Researcher: Which surface does this small binder cover on its target, a putative inner membrane protein from Gammaproteobacteria?

Target: MNVKEYIGDIIGGSLFVAESRTIAELLLEKPSEAEFKRVVEDDNVMQKNSAKTAIRYARTIRLRIEPMGESFLEFLVRANETCAKQLLMAAFLRQSPIAIDFMRHKLSDARRMFDERLSDYAWSDFVDERIRSIPELAKFSESSIKKMGNNMIKALSDAGYLNSARQKRLQAVYLEPDVHAWLVQNGFDKIAQVMEI

Starting binder: MKENDTPVTFEEFVEALRKIFSEETVNEIVKKIKENPPELVFYRDDEDDVVIAKQTPGGIVRIPVDGGKDEDGEIGSNLMELYEQLLELLS

Modelled complex:
Amino acid sequence: MNVKEYIGDIIGGSLFVAESRTIAELLLEKPSEAEFKRVVEDDNVMQKNSAKTAIRYARTIRLRIEPMGESFLEFLVRANETCAKQLLMAAFLRQSPIAIDFMRHKLSDARRMFDERLSDYAWSDFVDERIRSIPELAKFSESSIKKMGNNMIKALSDAGYLNSARQKRLQAVYLEPDVHAWLVQNGFDKIAQVMEI
Amino acid sequence: MKENDTPVTFEEFVEALRKIFSEETVNEIVKKIKENPPELVFYRDDEDDVVIAKQTPGGIVRIPVDGGKDEDGEIGSNLMELYEQLLELLS
Repeated sequence: MNVKEYIGDIIGGSLFVAESRTIAELLLEKPSEAEFKRVVEDDNVMQKNSAKTAIRYARTIRLRIEPMGESFLEFLVRANETCAKQLLMAAFLRQSPIAIDFMRHKLSDARRMFDERLSDYAWSDFVDERIRSIPELAKFSESSIKKMGNNMIKALSDAGYLNSARQKRLQAVYLEPDVHAWLVQNGFDKIAQVMEI
Repeated sequence: MKENDTPVTFEEFVEALRKIFSEETVNEIVKKIKENPPELVFYRDDEDDVVIAKQTPGGIVRIPVDGGKDEDGEIGSNLMELYEQLLELLS
């Protein structure tokens, strides 16, 4: 796995739950590229402040969810909010393996130590530990590294691992049975294991 | 460069890079720019992005330098892809 694949697109944003369900609905209609662009920009189905913002959201989300396959998109559209968040967390982890490592090393350690909350320094400490083996992380500004961390923490909060991005209190997450089954059946059993930490 | 584009100074372009990349990486990019011929242009496009552009035999290559800003501040750009595009342009 090269460094570009490892970092993925964690700076791109967190889970985008409402937007991702909207884009999944659009993708299931199998639009041409022109139709996709028109619905996103002109119809403004995600209700963004500009066409530029709308197409950025749509492209970021599409890159994350379309590779998960048509059955993922169908499930995401019909799922309740808890299941949708878990499906999107799985897609987030698949896209950005650095996030898997963060969960395995920082979230898991905090739970094993019976910590009440995740440290405010967990992301920065994680990056400092990883720079020795992944020097490409040193190419980014402190602002860019912080944005990656903010996206990671927001994703953990949205998926229920933290009570909020601000307070970062650890919470137990139980994969919904339908989500767990879908992940195992579709070759994402290792991601399901990470999500059960 | 389009009709609504406005030129920016080299310093303005370098400041856009500093929002995204470390000082060492910015210095690397600046060094490579100074080694390229003067057909590089720097401008702000109609979407307020700072752009570096180069005329090539295959046409004009344009790379917007965008630190992942949007009005809400939530969406980001793929920064590894941006870095690779900049290096390719300047190679």

Modeller: A largely helical one, with target Ile7, Ile11 and Phe140 forming a hydrophobic patch and Lys4, Lys52, Arg56, Lys139 and Lys147 supplying positive charge. All structures and outcomes here are computed, not measured.

Researcher: What about Ile20→Gln + Glu74→Ser? Binder Ile20, in helix 1, hydrogen-bonds to target Ser141 and Ser144, and loop residue Glu74 to target Lys147, both through their backbones.

Modeller: This mutant ranks higher and becomes the best design so far. Gln20 keeps those bonds, while Ser74 hydrogen-bonds and packs against Lys147. A short hydroxyl side chain may fit better there, though either substitution could be responsible.

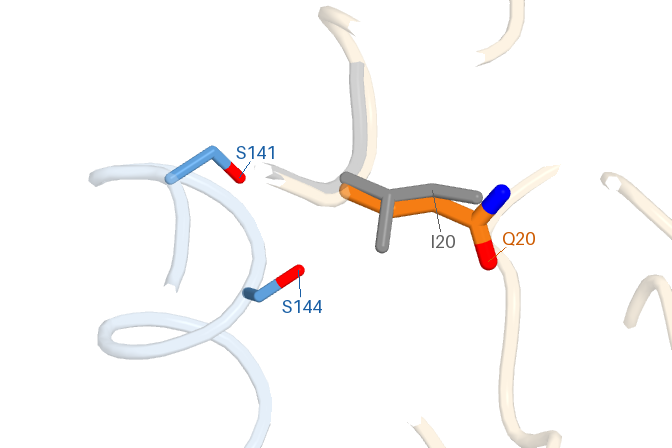
Ile20→Gln beside target Ser141 and Ser144, with the old side chain gray, the new orange and target residues blue. Here and below, any dashes link polar atoms that lie close in one sampled model; the description keeps to bonds found in a majority of the models.

Researcher: And Lys69→Thr + Gly76→Asp? These loop residues make backbone bonds to target Thr53 and Arg56, respectively.

Modeller: It scores far below the best design so far, with no reliable binding arrangement. The loop may need glycine's flexibility, but that is conjecture.

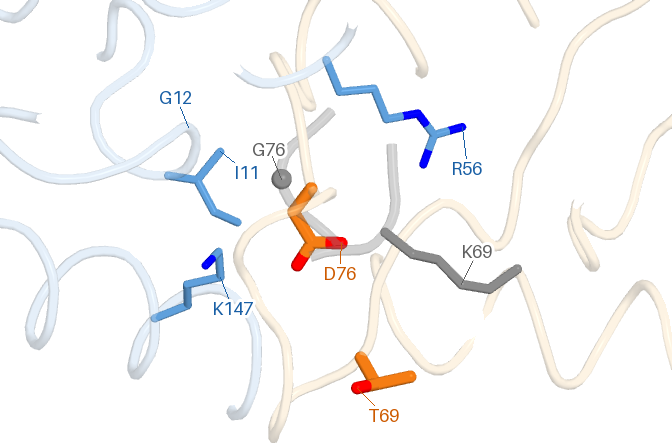
Gly76→Asp + Lys69→Thr, with target Ile11, Gly12, Arg56 and Lys147.

Researcher: Take Ser74→Glu + Leu79→Phe. Ser74 holds target Lys147, and Leu79, in helix 3, rests on target Ile11 and Phe140.

Modeller: The pair is predicted to weaken binding greatly, and the binder's placement becomes uncertain. Phenylalanine may crowd the patch, or losing serine may matter.

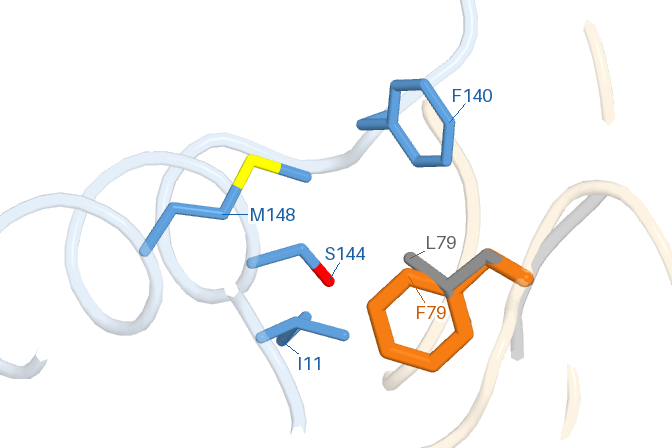
Leu79→Phe among target Ile11, Phe140, Ser144 and Met148.

Researcher: What of Ser77→Tyr + Leu79→Pro? Loop residue Ser77 only grazes target Ile11 and Arg56, while Leu79 sits on the hydrophobic patch.

Modeller: This ranks far higher, and both substitutions carry forward. Tyr77 lies against Arg56, and Pro79 retains Ile11 and Phe140. Binder Asn78 gains contacts with target Lys4 and Ile7, and binder Glu28 a salt bridge to target Lys139. Aromatic rings pair well with arginine, and proline may steady the helix's start, though their contributions are inseparable.

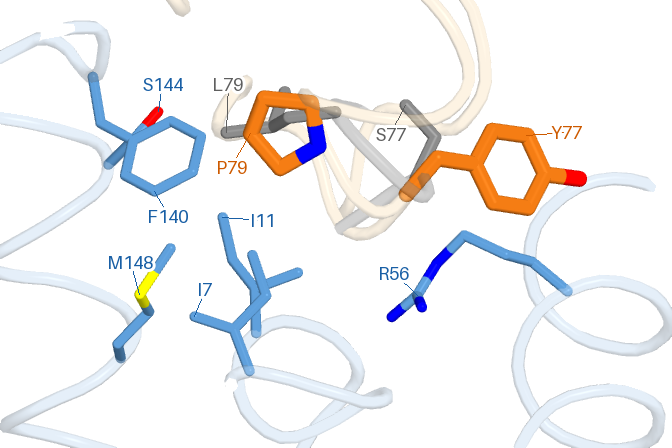
Leu79→Pro + Ser77→Tyr, with target Ile7, Ile11, Arg56 and Phe140.

Researcher: How does Phe21→Trp + Ser74→Asp fare? Loop residue Phe21 skims target Lys139, Phe140 and Ser141; Ser74 bonds to target Lys147.

Modeller: Far below the best design so far. Trp21 packs against Lys139 and Phe140, but Asp74 holds Lys147 only by its backbone, and binder Glu28 loses its salt bridge. Those losses may outweigh the added packing.

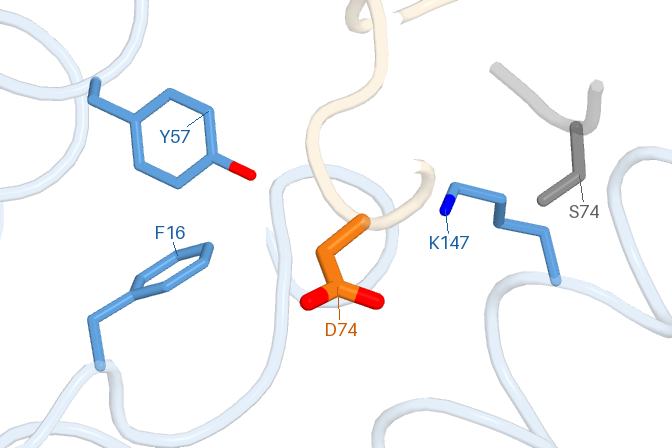
Ser74→Asp near target Phe16, Tyr57 and Lys147, with the old binder overlaid on the new pose.

Researcher: Consider Ser74→Glu + Tyr77→Pro, where the old residues lean on target Lys147 and Arg56, respectively.

Modeller: It is predicted to impair binding severely. Glu74 makes just a backbone bond to Lys147, Pro77 has no lasting contact, and binder Asp70 loses its salt bridge to Lys147. The loop probably gives up two anchors at once.

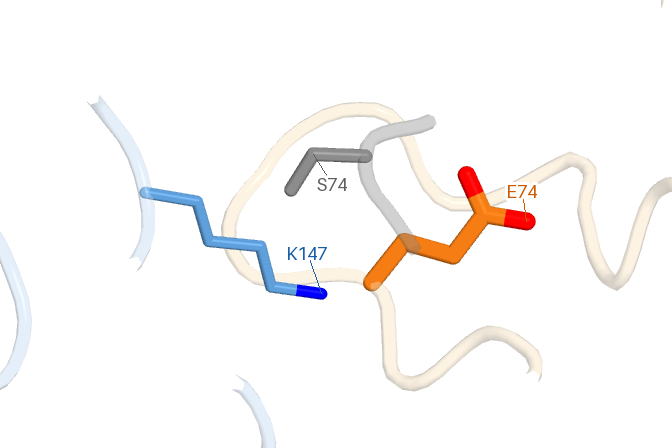
Ser74→Glu beside target Lys147, with the old binder overlaid on the new pose.

Researcher: And Asp49→Arg + Ile75→Pro? Asp49, in strand 2, forms a salt bridge with target Lys52; loop residue Ile75 brushes target Ile11 and Lys147.

Modeller: That mutant ranks much lower. Pro75 packs against target Phe16, Arg56, Tyr57 and Thr60, but Arg49 puts positive charge beside Lys52, and binder Ser74 loses its hydrogen bond. Repulsion and a shifted loop could both contribute.

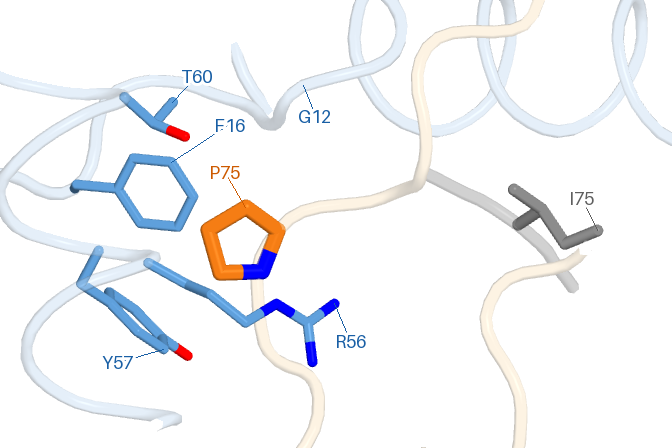
Ile75→Pro with target Phe16, Arg56, Tyr57 and Thr60, the old binder overlaid on the new pose.

Researcher: What about Glu47→Lys + Asp70→Tyr, both in loops? Glu47's backbone bonds to target Lys52, and Asp70 bridges target Arg56 and Lys147.

Modeller: It scores far below the best design so far. Lys47 and Tyr70 merely rest against Lys52 and Arg56. Removing two acids, and with them two salt bridges, likely suits this basic surface poorly.

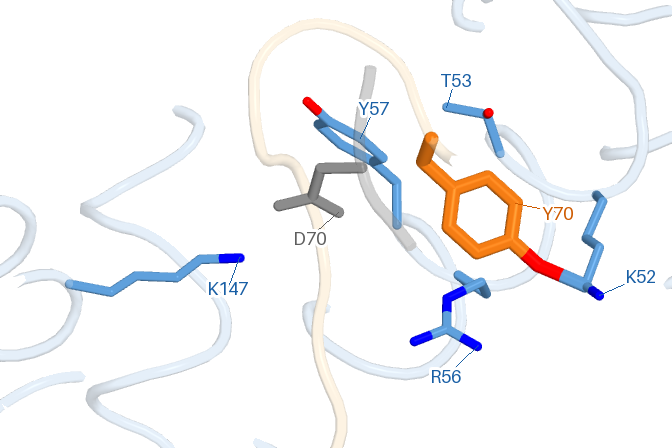
Asp70→Tyr among target Lys52, Arg56, Tyr57 and Lys147.

Researcher: Take Gln20→Met + Glu71→Arg. Gln20's backbone bonds to target Ser141 and Ser144, and loop residue Glu71 hydrogen-bonds to target Asn49.

Modeller: Predicted binding weakens sharply. Met20 preserves the backbone bonds, whereas Arg71 hardly reaches Asn49. The lost bond and added positive charge are plausible causes, though methionine cannot be cleared.

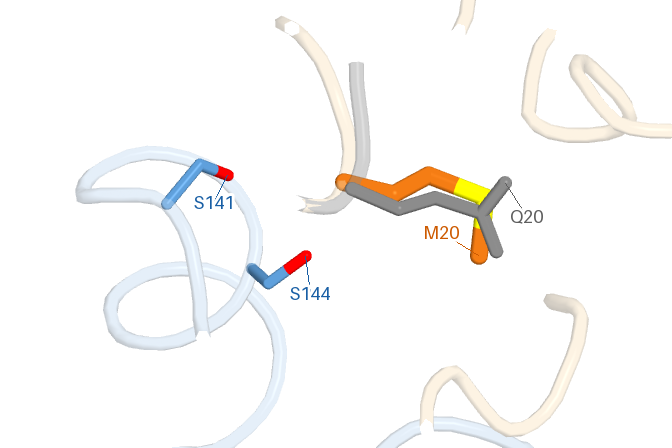
Gln20→Met beside target Ser141 and Ser144.

Researcher: And Glu28→Arg + Ser74→Gly? Glu28, in helix 2, pairs with target Lys139, and Ser74 with target Lys147.

Modeller: This ranks far lower, and no dependable pose emerges. Arginine could repel Lys139, while glycine has no side chain to offer Lys147.

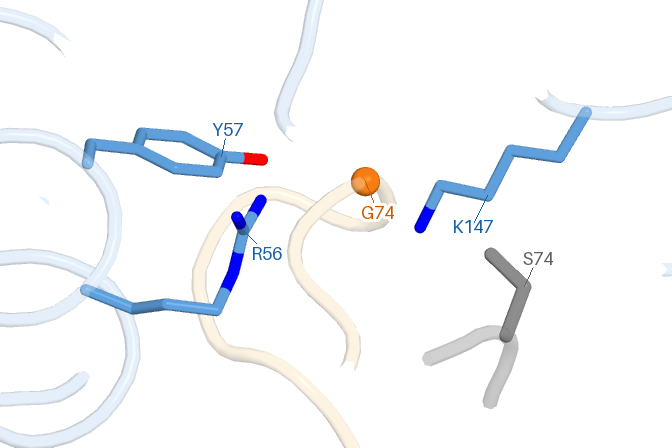
Ser74→Gly with target Arg56, Tyr57 and Lys147, the mutant overlaid on the earlier design's pose.

Researcher: What of Lys19→Gln + Ser74→Asp? Lys19, in helix 1, makes backbone bonds to target Ser141 and Ser143; Ser74 contacts target Lys147.

Modeller: The combination is predicted to impair binding greatly. Gln19 keeps only Ser141, and Asp74 scarcely meets target Tyr57 and Lys147. Opposite charge alone apparently does not secure that lysine.

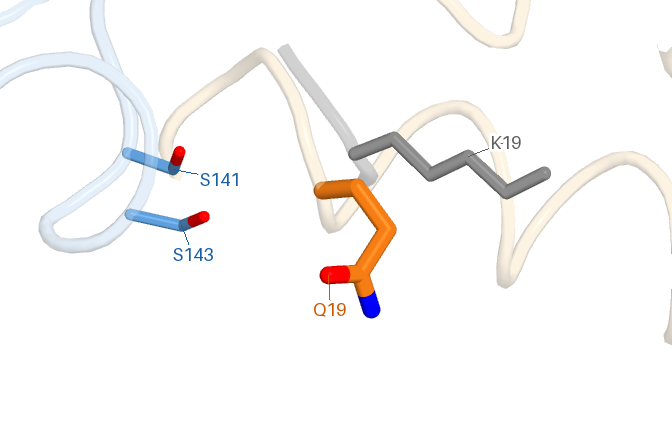
Lys19→Gln beside target Ser141 and Ser143.

Researcher: Consider Phe21→Leu + Ser74→Gln. Phe21 lightly touches target Lys139 through Ser141, and Ser74 bonds to target Lys147.

Modeller: It scores well below the best design so far, a large drop. Leu21 remains peripheral, Gln74 loses the hydrogen bond, and binder Asp70 also releases Lys147. Serine's small size may matter alongside its polarity.

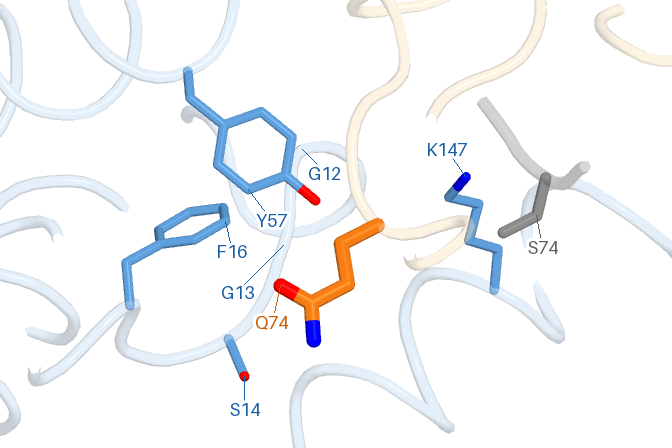
Ser74→Gln near target Gly12, Tyr57 and Lys147, with the old binder overlaid on the new pose.

Researcher: And Glu28→Leu + Asn78→Ile? Glu28 pairs with target Lys139; loop residue Asn78 bonds to the backbone of target Lys4 and Gly8 and packs against Ile7.

Modeller: The mutant ranks much lower. Neither new residue keeps a stable contact, and binder Pro79 slips off target Ile11. Hydrophobic side chains cannot supply those polar bonds, which probably explains the loss.

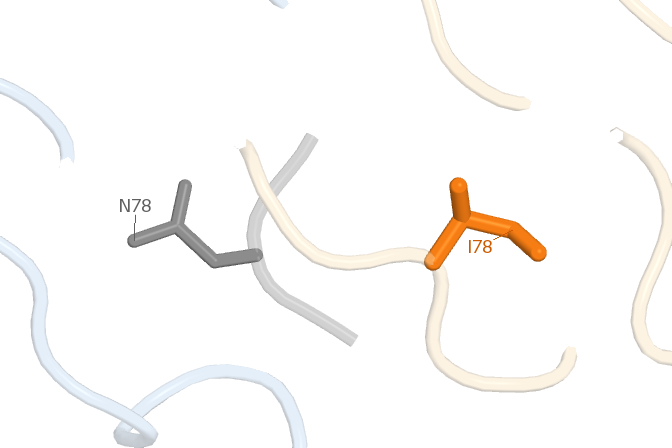
Asn78→Ile, with the old binder overlaid on the new pose and no target residue close enough to draw.

Researcher: How about Glu28→Lys + Glu84→Phe? Their salt bridges run to target Lys139 and, from helix 3, to target Lys4.

Modeller: This is predicted to weaken binding, plainly though less drastically. Lys28 has no consistent partner and Phe84 only grazes Lys4, so the two missing bridges are a likely cause.

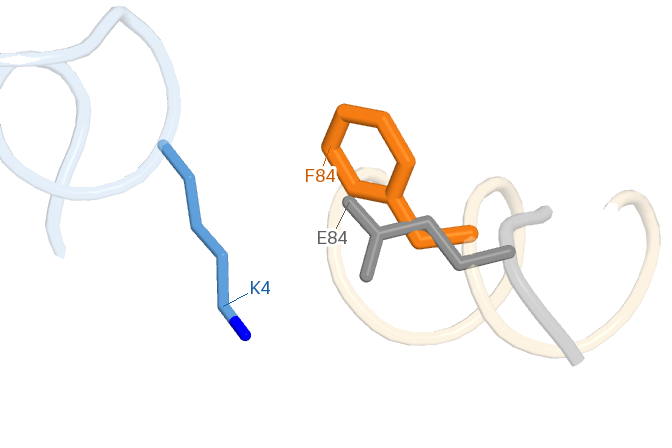
Glu84→Phe beside target Lys4.

Researcher: And Lys31→Glu + Glu81→Gly? Lys31, in helix 2, has no regular target contact; Glu81, in helix 3, packs and forms a salt bridge with target Lys4.

Modeller: It scores above the best design so far, and both substitutions stay. Glu31 remains uninvolved, Gly81 gives up the bridge, and binder Ser22 gains packing against target Lys139. These contacts do not readily explain the improvement.

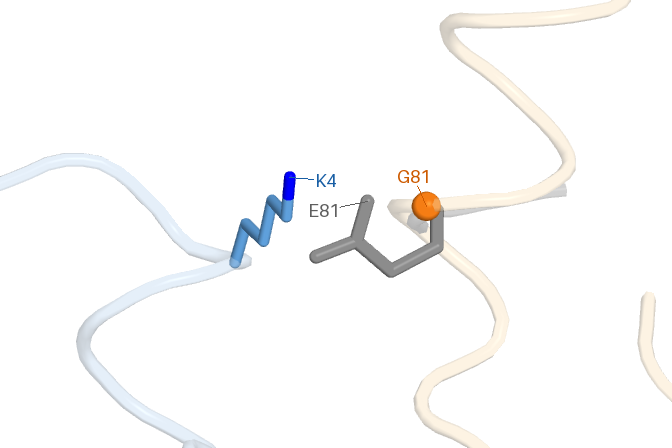
Glu81→Gly beside target Lys4.

Researcher: Which design is best overall?

Modeller: That one, carrying Ile20→Gln + Lys31→Glu + Glu74→Ser + Ser77→Tyr + Leu79→Pro + Glu81→Gly. It ranks far above the start, with a confidently predicted interface.

Final binder: MKENDTPVTFEEFVEALRKQFSEETVNEIVEKIKENPPELVFYRDDEDDVVIAKQTPGGIVRIPVDGGKDEDGSIGYNPMGLYEQLLELLS

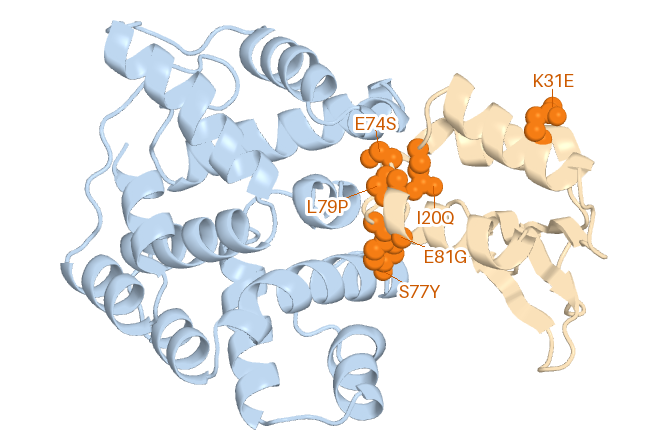
The final complex, target pale blue and binder pale orange, with side chains that differ from the start as orange spheres.

Researcher: What does this target want from a binder?

Modeller: The predictions favor compact hydrophobic packing by binder Pro79 on target Ile11 and Phe140, supported by Met80. Beside it, they favor an aromatic Tyr77 against target Arg56, a polar Asn78 bonding to the target backbone, and a small Ser74 at target Lys147. Binder positions 19 and 20 hold the target's serines through backbone bonds.

They also favor acids at binder positions 28, 49, 70 and 84, facing target Lys139, Lys52, Arg56 with Lys147, and Lys4, respectively, although the bridge from position 81 appears dispensable. They disfavor making those four acids basic or hydrophobic, replacing Ser74, or removing Gly76's flexibility. Since substitutions always come in pairs, each single-position preference remains an inference.